# Mutations at the interface of a nanobody and a DUF982 protein

The target was a bacterial DUF982 domain-containing protein: MDPDRRRSAPQPRVSIVPETQGFAIYVDKELVLAVPDELDAHHWAKHVVECVNAGETRAAVIRQQLPRVCEAARRHNLHTGYYPSEP

The starting binder was a 124-residue nanobody: QVQLQQSGGGLVQAGGSLRLSCAASGRTDVLSMMGWFRQAPGKEREFVGGINLVTGSTTYADSVRGRFTISRDDAKATVYLQMNSLKPEDTAVYYCATTRFLYKTFAESNFDIWGQGTQVTVSS

Predicted starting complex, target first:
């Protein structure tokens, strides 16, 4: 661990939450997108994770970027993390 | 927790125009799709057109393509159906409907929140 480097705010967590009609994708507690199919939820969550890893934390902004490749993620050469939330 | 209020219907002569409004209240920032449907007396309800609220993409039934246009005002959480070149066969009760879930199609069963309906009557 680098003791001299600290984040000023926590990293947001991407989660997939099952619901009666489908699956909801959150960044922390803010809904980004809900979809009926579990495989589609994982697909979209991957893109949400890419945007978060590129530094975007606002769910409404991430939602607007989902139809397109997140430009910041392409520039960072990062491996995306996936953190599903299970009950 | 989301409610839809419709307005803008009425009586118009063939060839005329009307604009329908569908205003959402409540947690409107979570809505993913809006659809317009219509039901004429004695007929099944049919799809008219819809908008993907995530992408802005619109889709129309063949019977209205080129004559009807869907638009939105995000600040008012309102979707509009502009109906031009109206024909007597467009006479129906028009419904708007929405859902939180981003489906791949505008099938009627995908929508769980419905407006109250508004009558459109096109006289010949």
């Amino acid at each position: 661990m680098d003791p001299d480097r600290r984040r000023s705010a926590p990293q947001p967590r991407v989660s997939i939450v099952p619901e009666t009609q489908g699956f909801a994708i959150y960044v922390d507690k803010e809904l980004v997108l809900a979809v009926p199919d579990e495989l589609d939820a994982h697909h979209w969550a991957k893109h949400v994770v890419e945007c978060v890893n590129a530094g975007e934390t606002r769910a409404a902004v991430i939602r607007q970027q989902l139809p397109r490749v997140c430009e910041a993620a392409r520039r960072h050469n990062l491996h995306t993390g996936y953190y599903p939330s299970e009950p | 927790q989301v409610q839809l209020q419709q307005s803008g219907g009425g009586l118009v002569q063939a060839g005329g125009s009307l604009r329908l409004s569908c205003a959402a209240s409540g947690r409107t920032d979570v809505l993913s799709m809006m659809g317009w449907f219509r039901q004429a007396p004695g007929k099944e309800r049919e799809f008219v057109g819809g908008i993907n609220l995530v992408t802005g993409s619109t889709t129309y039934a063949d019977s209205v393509r080129g004559r009807f246009t869907i638009s939105r005002d995000d600040a008012k959480a309102t979707v509009y159906l502009q109906m031009n070149s109206l024909k007597p066969e467009d006479t129906a009760v028009y419904y708007c409907a929405t859902t939180r879930f981003l489906y791949k199609t505008f099938a009627e069963s995908n929508f769980d929140i419905w407006g109250q309906g508004t009558q459109v009557t096109v006289s010949s």

At the site, the binder's CDR3 lay against the target's strands and adjoining loops, with salt bridges to target E19 and D40. CDR1 reached target L31 and the helical residue R63. Numbering is sequential along each chain and follows no antibody scheme.

Nothing here was measured: all structures and outcomes were computed. Each candidate was made from the incumbent, the best design at that point, and compared with it.

## The salt bridges and flanking loops

The first candidate changed R to G at position 100, where the binder's arginine paired with target E19 and rested on target L31. Following this mutation, the binder was predicted to bind less tightly. It could not be placed reliably on the target, probably because glycine offers neither the charge nor the long side chain for packing.

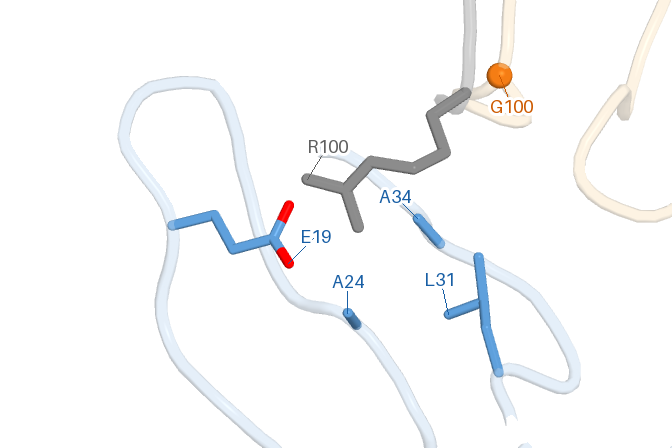
R to G at position 100 beside target E19, A24, L31 and A34, with the old side chain gray, the new one orange and target residues blue. These views use one predicted model apiece and draw its polar contacts as dashes; the text goes by what most predictions agree on, which may be fewer bonds.

The next candidate combined V to T at position 30, V to I at position 54 and K to L at position 104. V30 had rested on target L31, V54 had grazed target L33, R63 and P67, and K104 had paired with target D40. After these mutations, the binder showed a large loss in predicted affinity. Its binding mode was uncertain. Losing the charge pair is a plausible cause, but no mutation was isolated.

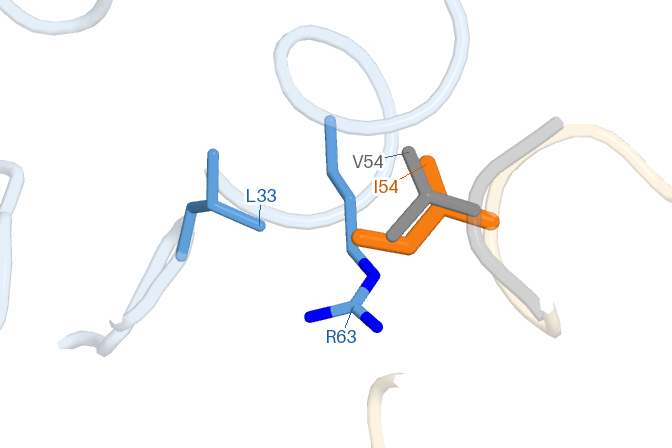
V to I at position 54, laid onto the incumbent's pose, near target L33 and R63.

## CDR3 along the target's strands

F to Y at position 101 altered a ring lying against target Q21, G22, A34 and V35. The tyrosine form performed better than the incumbent in the prediction and replaced it. The ring kept its contacts and added a hydrogen bond to target E19, suggesting that the hydroxyl gained a polar partner at no cost to packing.

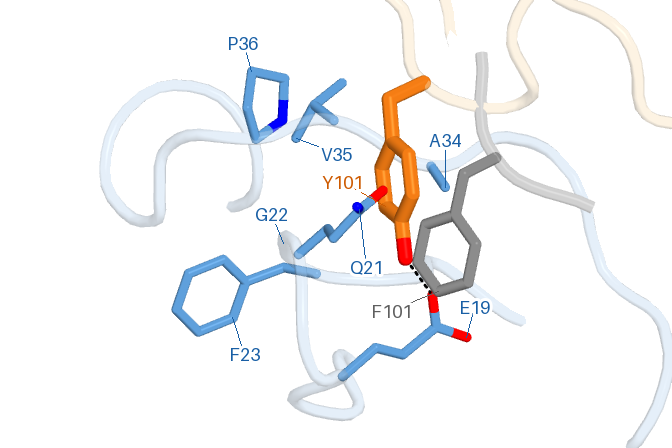
F to Y at position 101 among target E19, Q21, G22, A34 and V35.

T to G at position 105 removed a side chain that only brushed target S85. According to the prediction, this variant bound about as well as the incumbent, which was retained. Glycine made no lasting contact, so the threonine had probably contributed little.

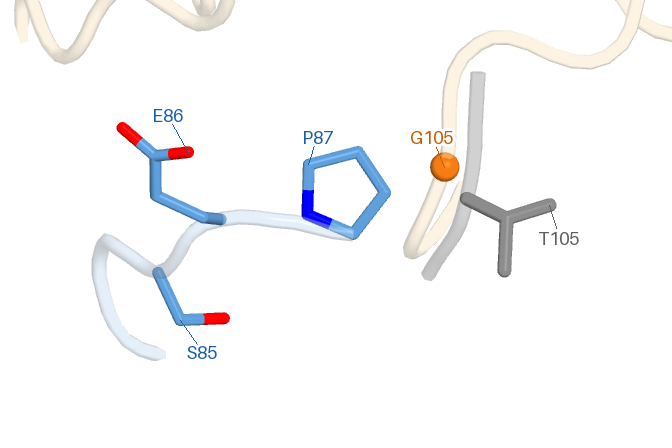
T to G at position 105 near target S85, E86 and P87.

L to G at position 102 affected a residue that shared a backbone hydrogen bond with target A34 and leaned on target W44. The binder was then expected to bind less tightly. The hydrogen bond survived, but the W44 contact disappeared and the pose shifted. Leucine's nonpolar bulk against the tryptophan likely helped seat the loop.

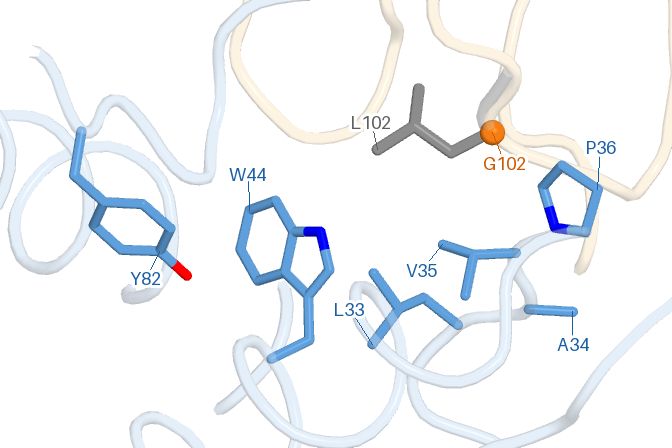
L to G at position 102 beside target L33, A34 and W44.

## CDR1 and the margins of CDR3

Another candidate joined V to G at position 30, T to G at position 105 and D to N at position 112. V30 had packed against target L31, while T105 and D112 had skimmed target S85 and Q21, respectively. The binder showed a gain in computed affinity and became the incumbent, carrying all three mutations forward.

G30 only grazed target L31 and R63, G105 and N112 had no persistent partners, and binder R100 now packed against target A34. That contact may have helped. Since the mutation at 105 had been neutral alone, the others may have mattered more, but neither was tested separately.

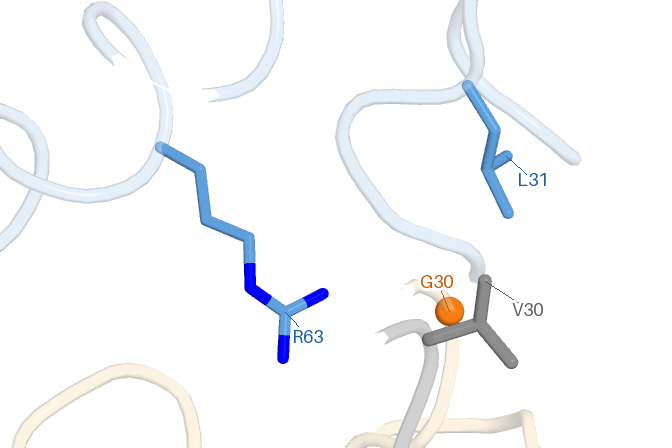
V to G at position 30 near target L31 and R63.

G to K at position 105 put a long, charged side chain where there had been no stable contact. In the model, this form performed on a par with the incumbent and was not kept. K105 lay against target E86, and binder F47, V54 and F106 gained contacts with target P87, L33 and E86, respectively. Most of these involved the target's tail, whose likely flexibility may have limited their value.

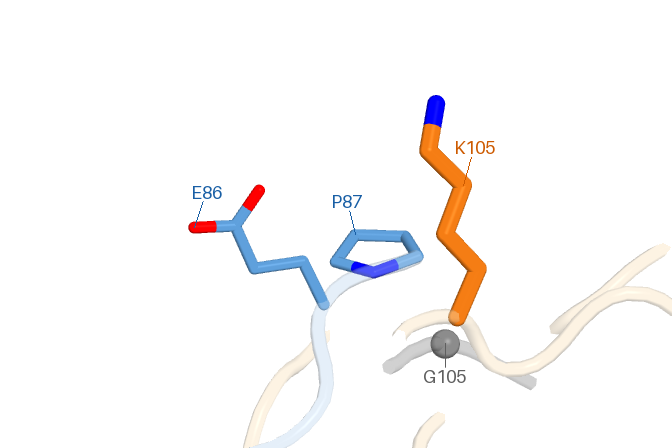
G to K at position 105 beside target E86 and P87.

S to A at position 32, Y to F at position 101 and G to D at position 105 came together. S32 had brushed target A34 and R63, Y101 had hydrogen-bonded to target E19 while packing nearby, and G105 had lacked a steady partner. According to the prediction, the variant bound worse than the incumbent.

F101 kept the packing without the hydrogen bond, and binder R100 lost its contact with target A34. Binder A32 and D105 merely grazed target R63 and P87, respectively. The result fit the earlier benefit of the hydroxyl, although the other mutations may have contributed.

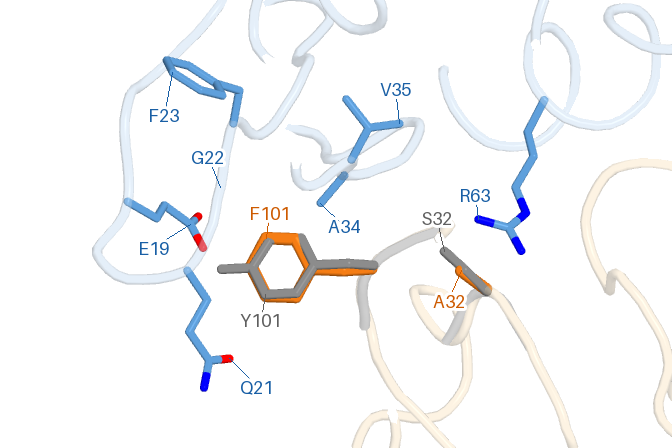
Y to F at position 101 and S to A at position 32, with target E19, Q21, A34 and R63.

## CDR2 and the helical face

T to L at position 55 replaced a small polar residue resting on target P67. Following this mutation, the binder was predicted to bind more tightly, and it became the incumbent. L55 reached target W44 and C70, while binder V54 settled against target L33 and L66. The longer aliphatic side chain apparently suited this hydrophobic patch and helped its neighbor pack.

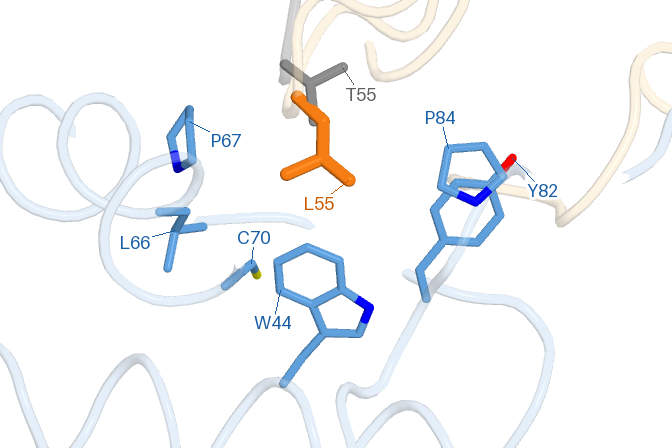
T to L at position 55 among target W44, L66, P67 and C70.

L to T at position 53 altered a residue in only faint contact with target R63. The binder then showed a large loss in predicted affinity. T53 had no steady partner, and binder V54 lost its packing against target L33 and W44. L53 may therefore have mattered indirectly, by holding CDR2 in shape.

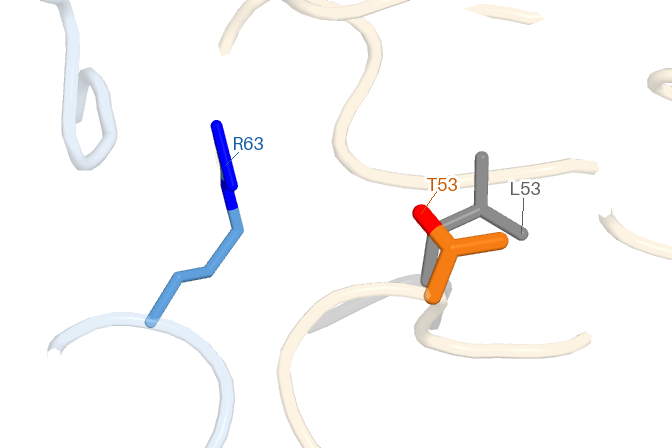
L to T at position 53 near target R63.

The following candidate carried N to V at position 52, S to P at position 57 and F to R at position 106. N52 and S57 had made no lasting target contact, and F106 had brushed target P87. This form performed far worse than the incumbent in the prediction. No dependable pose emerged. The sparse original contacts did not explain the loss, though valine or proline may have distorted CDR2.

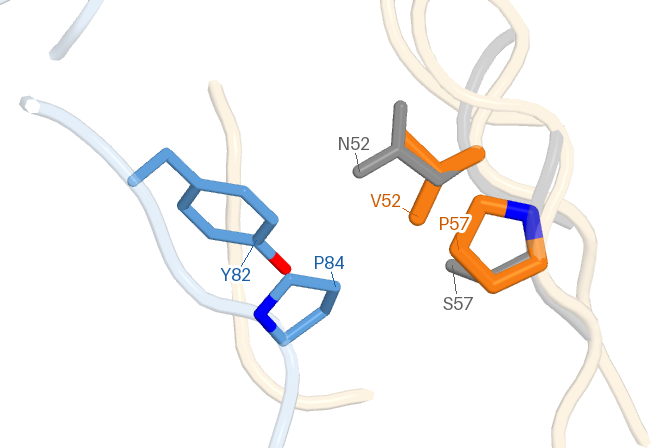
S to P at position 57 and N to V at position 52, laid onto the incumbent's pose, near target Y82 and P84.

L to F at position 55 was combined with L to V at position 102 and G to P at position 105. Both leucines had contacted target W44, with L55 also reaching target C70 and L102 bonding to the backbone of target A34. G105 had skimmed target E86 and P87. The variant was predicted to bind far worse than the incumbent. Its placement was unreliable. Reshaping both side chains around W44 may have spoiled the fit, or proline may have strained CDR3.

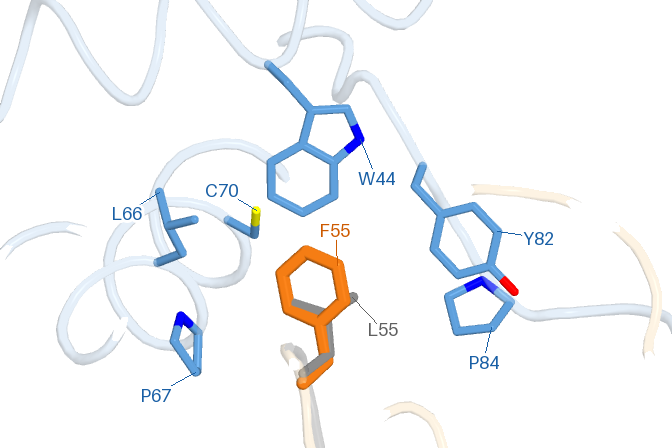
L to F at position 55, laid onto the incumbent's pose, with target W44, L66, P67 and C70.

## The center of CDR3

Y to R at position 103 replaced a ring lying on target P36. With this mutation, the binder was expected to bind less tightly. R103 still contacted P36, and binder L55 and K104 gained contacts with target Y83 and G81, respectively. The contacts did not account for the loss, although aromatic rings generally pack well against proline.

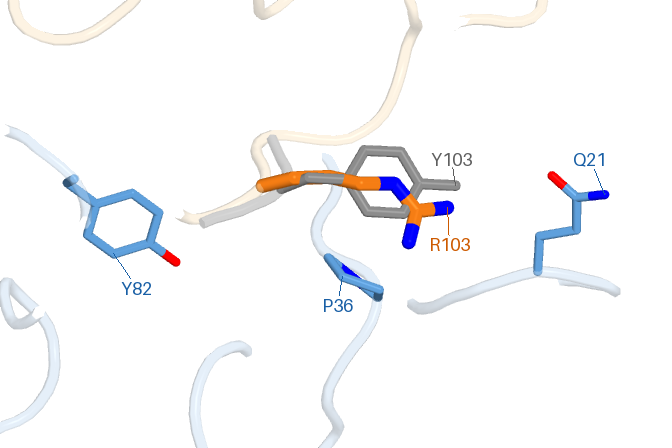
Y to R at position 103 beside target Q21, P36 and Y82.

R to S at position 100 removed the side chain that paired with target E19 and packed against target A34. After this mutation, the binder showed a large loss in computed affinity. As with glycine, no reliable pose was found, suggesting that a small polar group could not replace arginine's charge and reach.

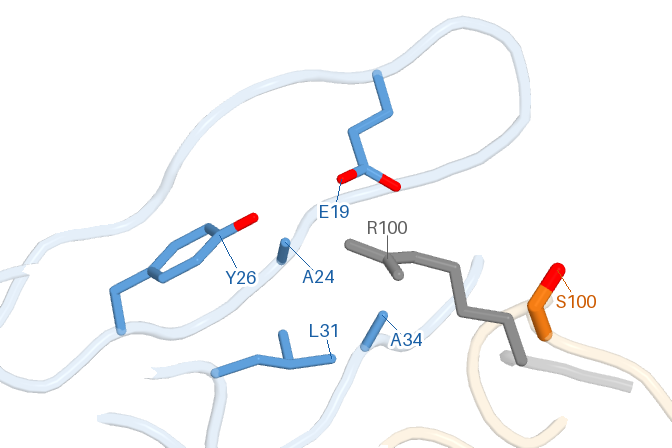
R to S at position 100, laid onto the incumbent's pose, with target E19, Y26, L31 and A34.

G to R at position 30, S to T at position 57 and Y to S at position 101 formed another candidate. G30 had grazed target L31 and R63, and S57 had lacked a steady partner. Y101 had bonded to target E19 and covered target Q21, G22, A34 and V35. In the model, this form performed far worse than the incumbent. Its pose was uncertain. Removing the ring or placing a positive charge near target R63 could each have been responsible.

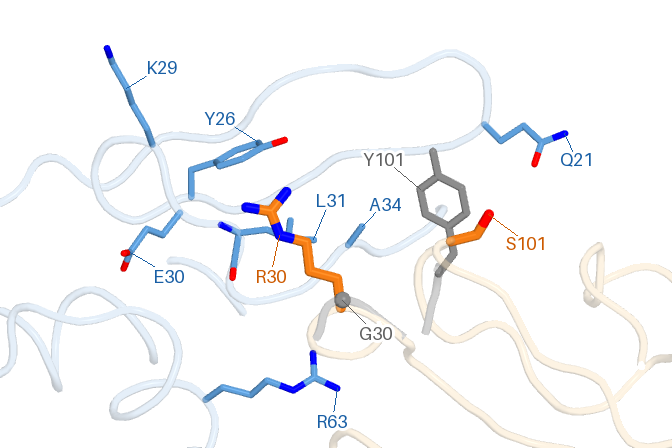
Y to S at position 101 and G to R at position 30, laid onto the incumbent's pose, with target Q21, L31, A34 and R63.

## CDR2 beside target W44

L to Y at position 55 exchanged the side chain lying against target W44 and C70. According to the prediction, the variant bound worse than the incumbent. Y55 rested on target P67 instead, and binder V54 lost its contacts with target L33, W44 and L66. The rigid ring was probably too large for the space that leucine occupied.

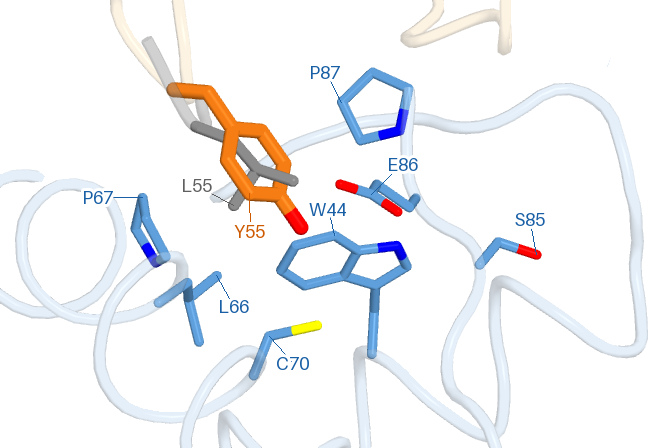
L to Y at position 55 among target W44, L66, P67 and C70.

## The resulting interface

The best design overall was the candidate that introduced L55: QVQLQQSGGGLVQAGGSLRLSCAASGRTDGLSMMGWFRQAPGKEREFVGGINLVLGSTTYADSVRGRFTISRDDAKATVYLQMNSLKPEDTAVYYCATTRYLYKGFAESNFNIWGQGTQVTVSS

It differed from the start by G30, L55, Y101, G105 and N112. It was predicted to bind far better than the starting design, and its interface was modelled with confidence.

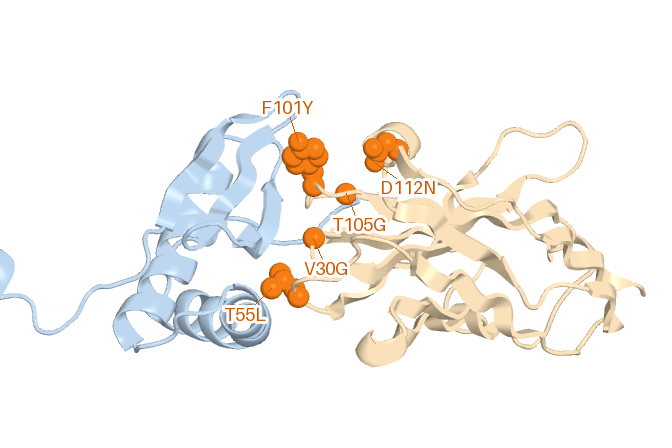
The final complex, with the target pale blue, the binder pale orange and side chains that differ from the start as orange spheres.

The predictions favored a binder that met target E19 with arginine at 100 and tyrosine at 101, the ring also covering the nearby strand and loop. They favored leucine at 102 against target W44, with its backbone bonded to target A34, and tyrosine at 103 on target P36. On the helical face, they favored aliphatic packing by valine at 54 and leucine at 55, apparently supported by leucine at 53. Binder K104 kept its salt bridge with target D40, and the backbone of binder L31 its hydrogen bond to target R63, though neither was tested alone.

The predictions disfavored small residues at 100 and 102, arginine at 103, threonine at 53 and a bulky aromatic ring at 55. Position 105 accepted threonine, glycine or lysine, and extra contacts with the target's tail brought no clear predicted gain.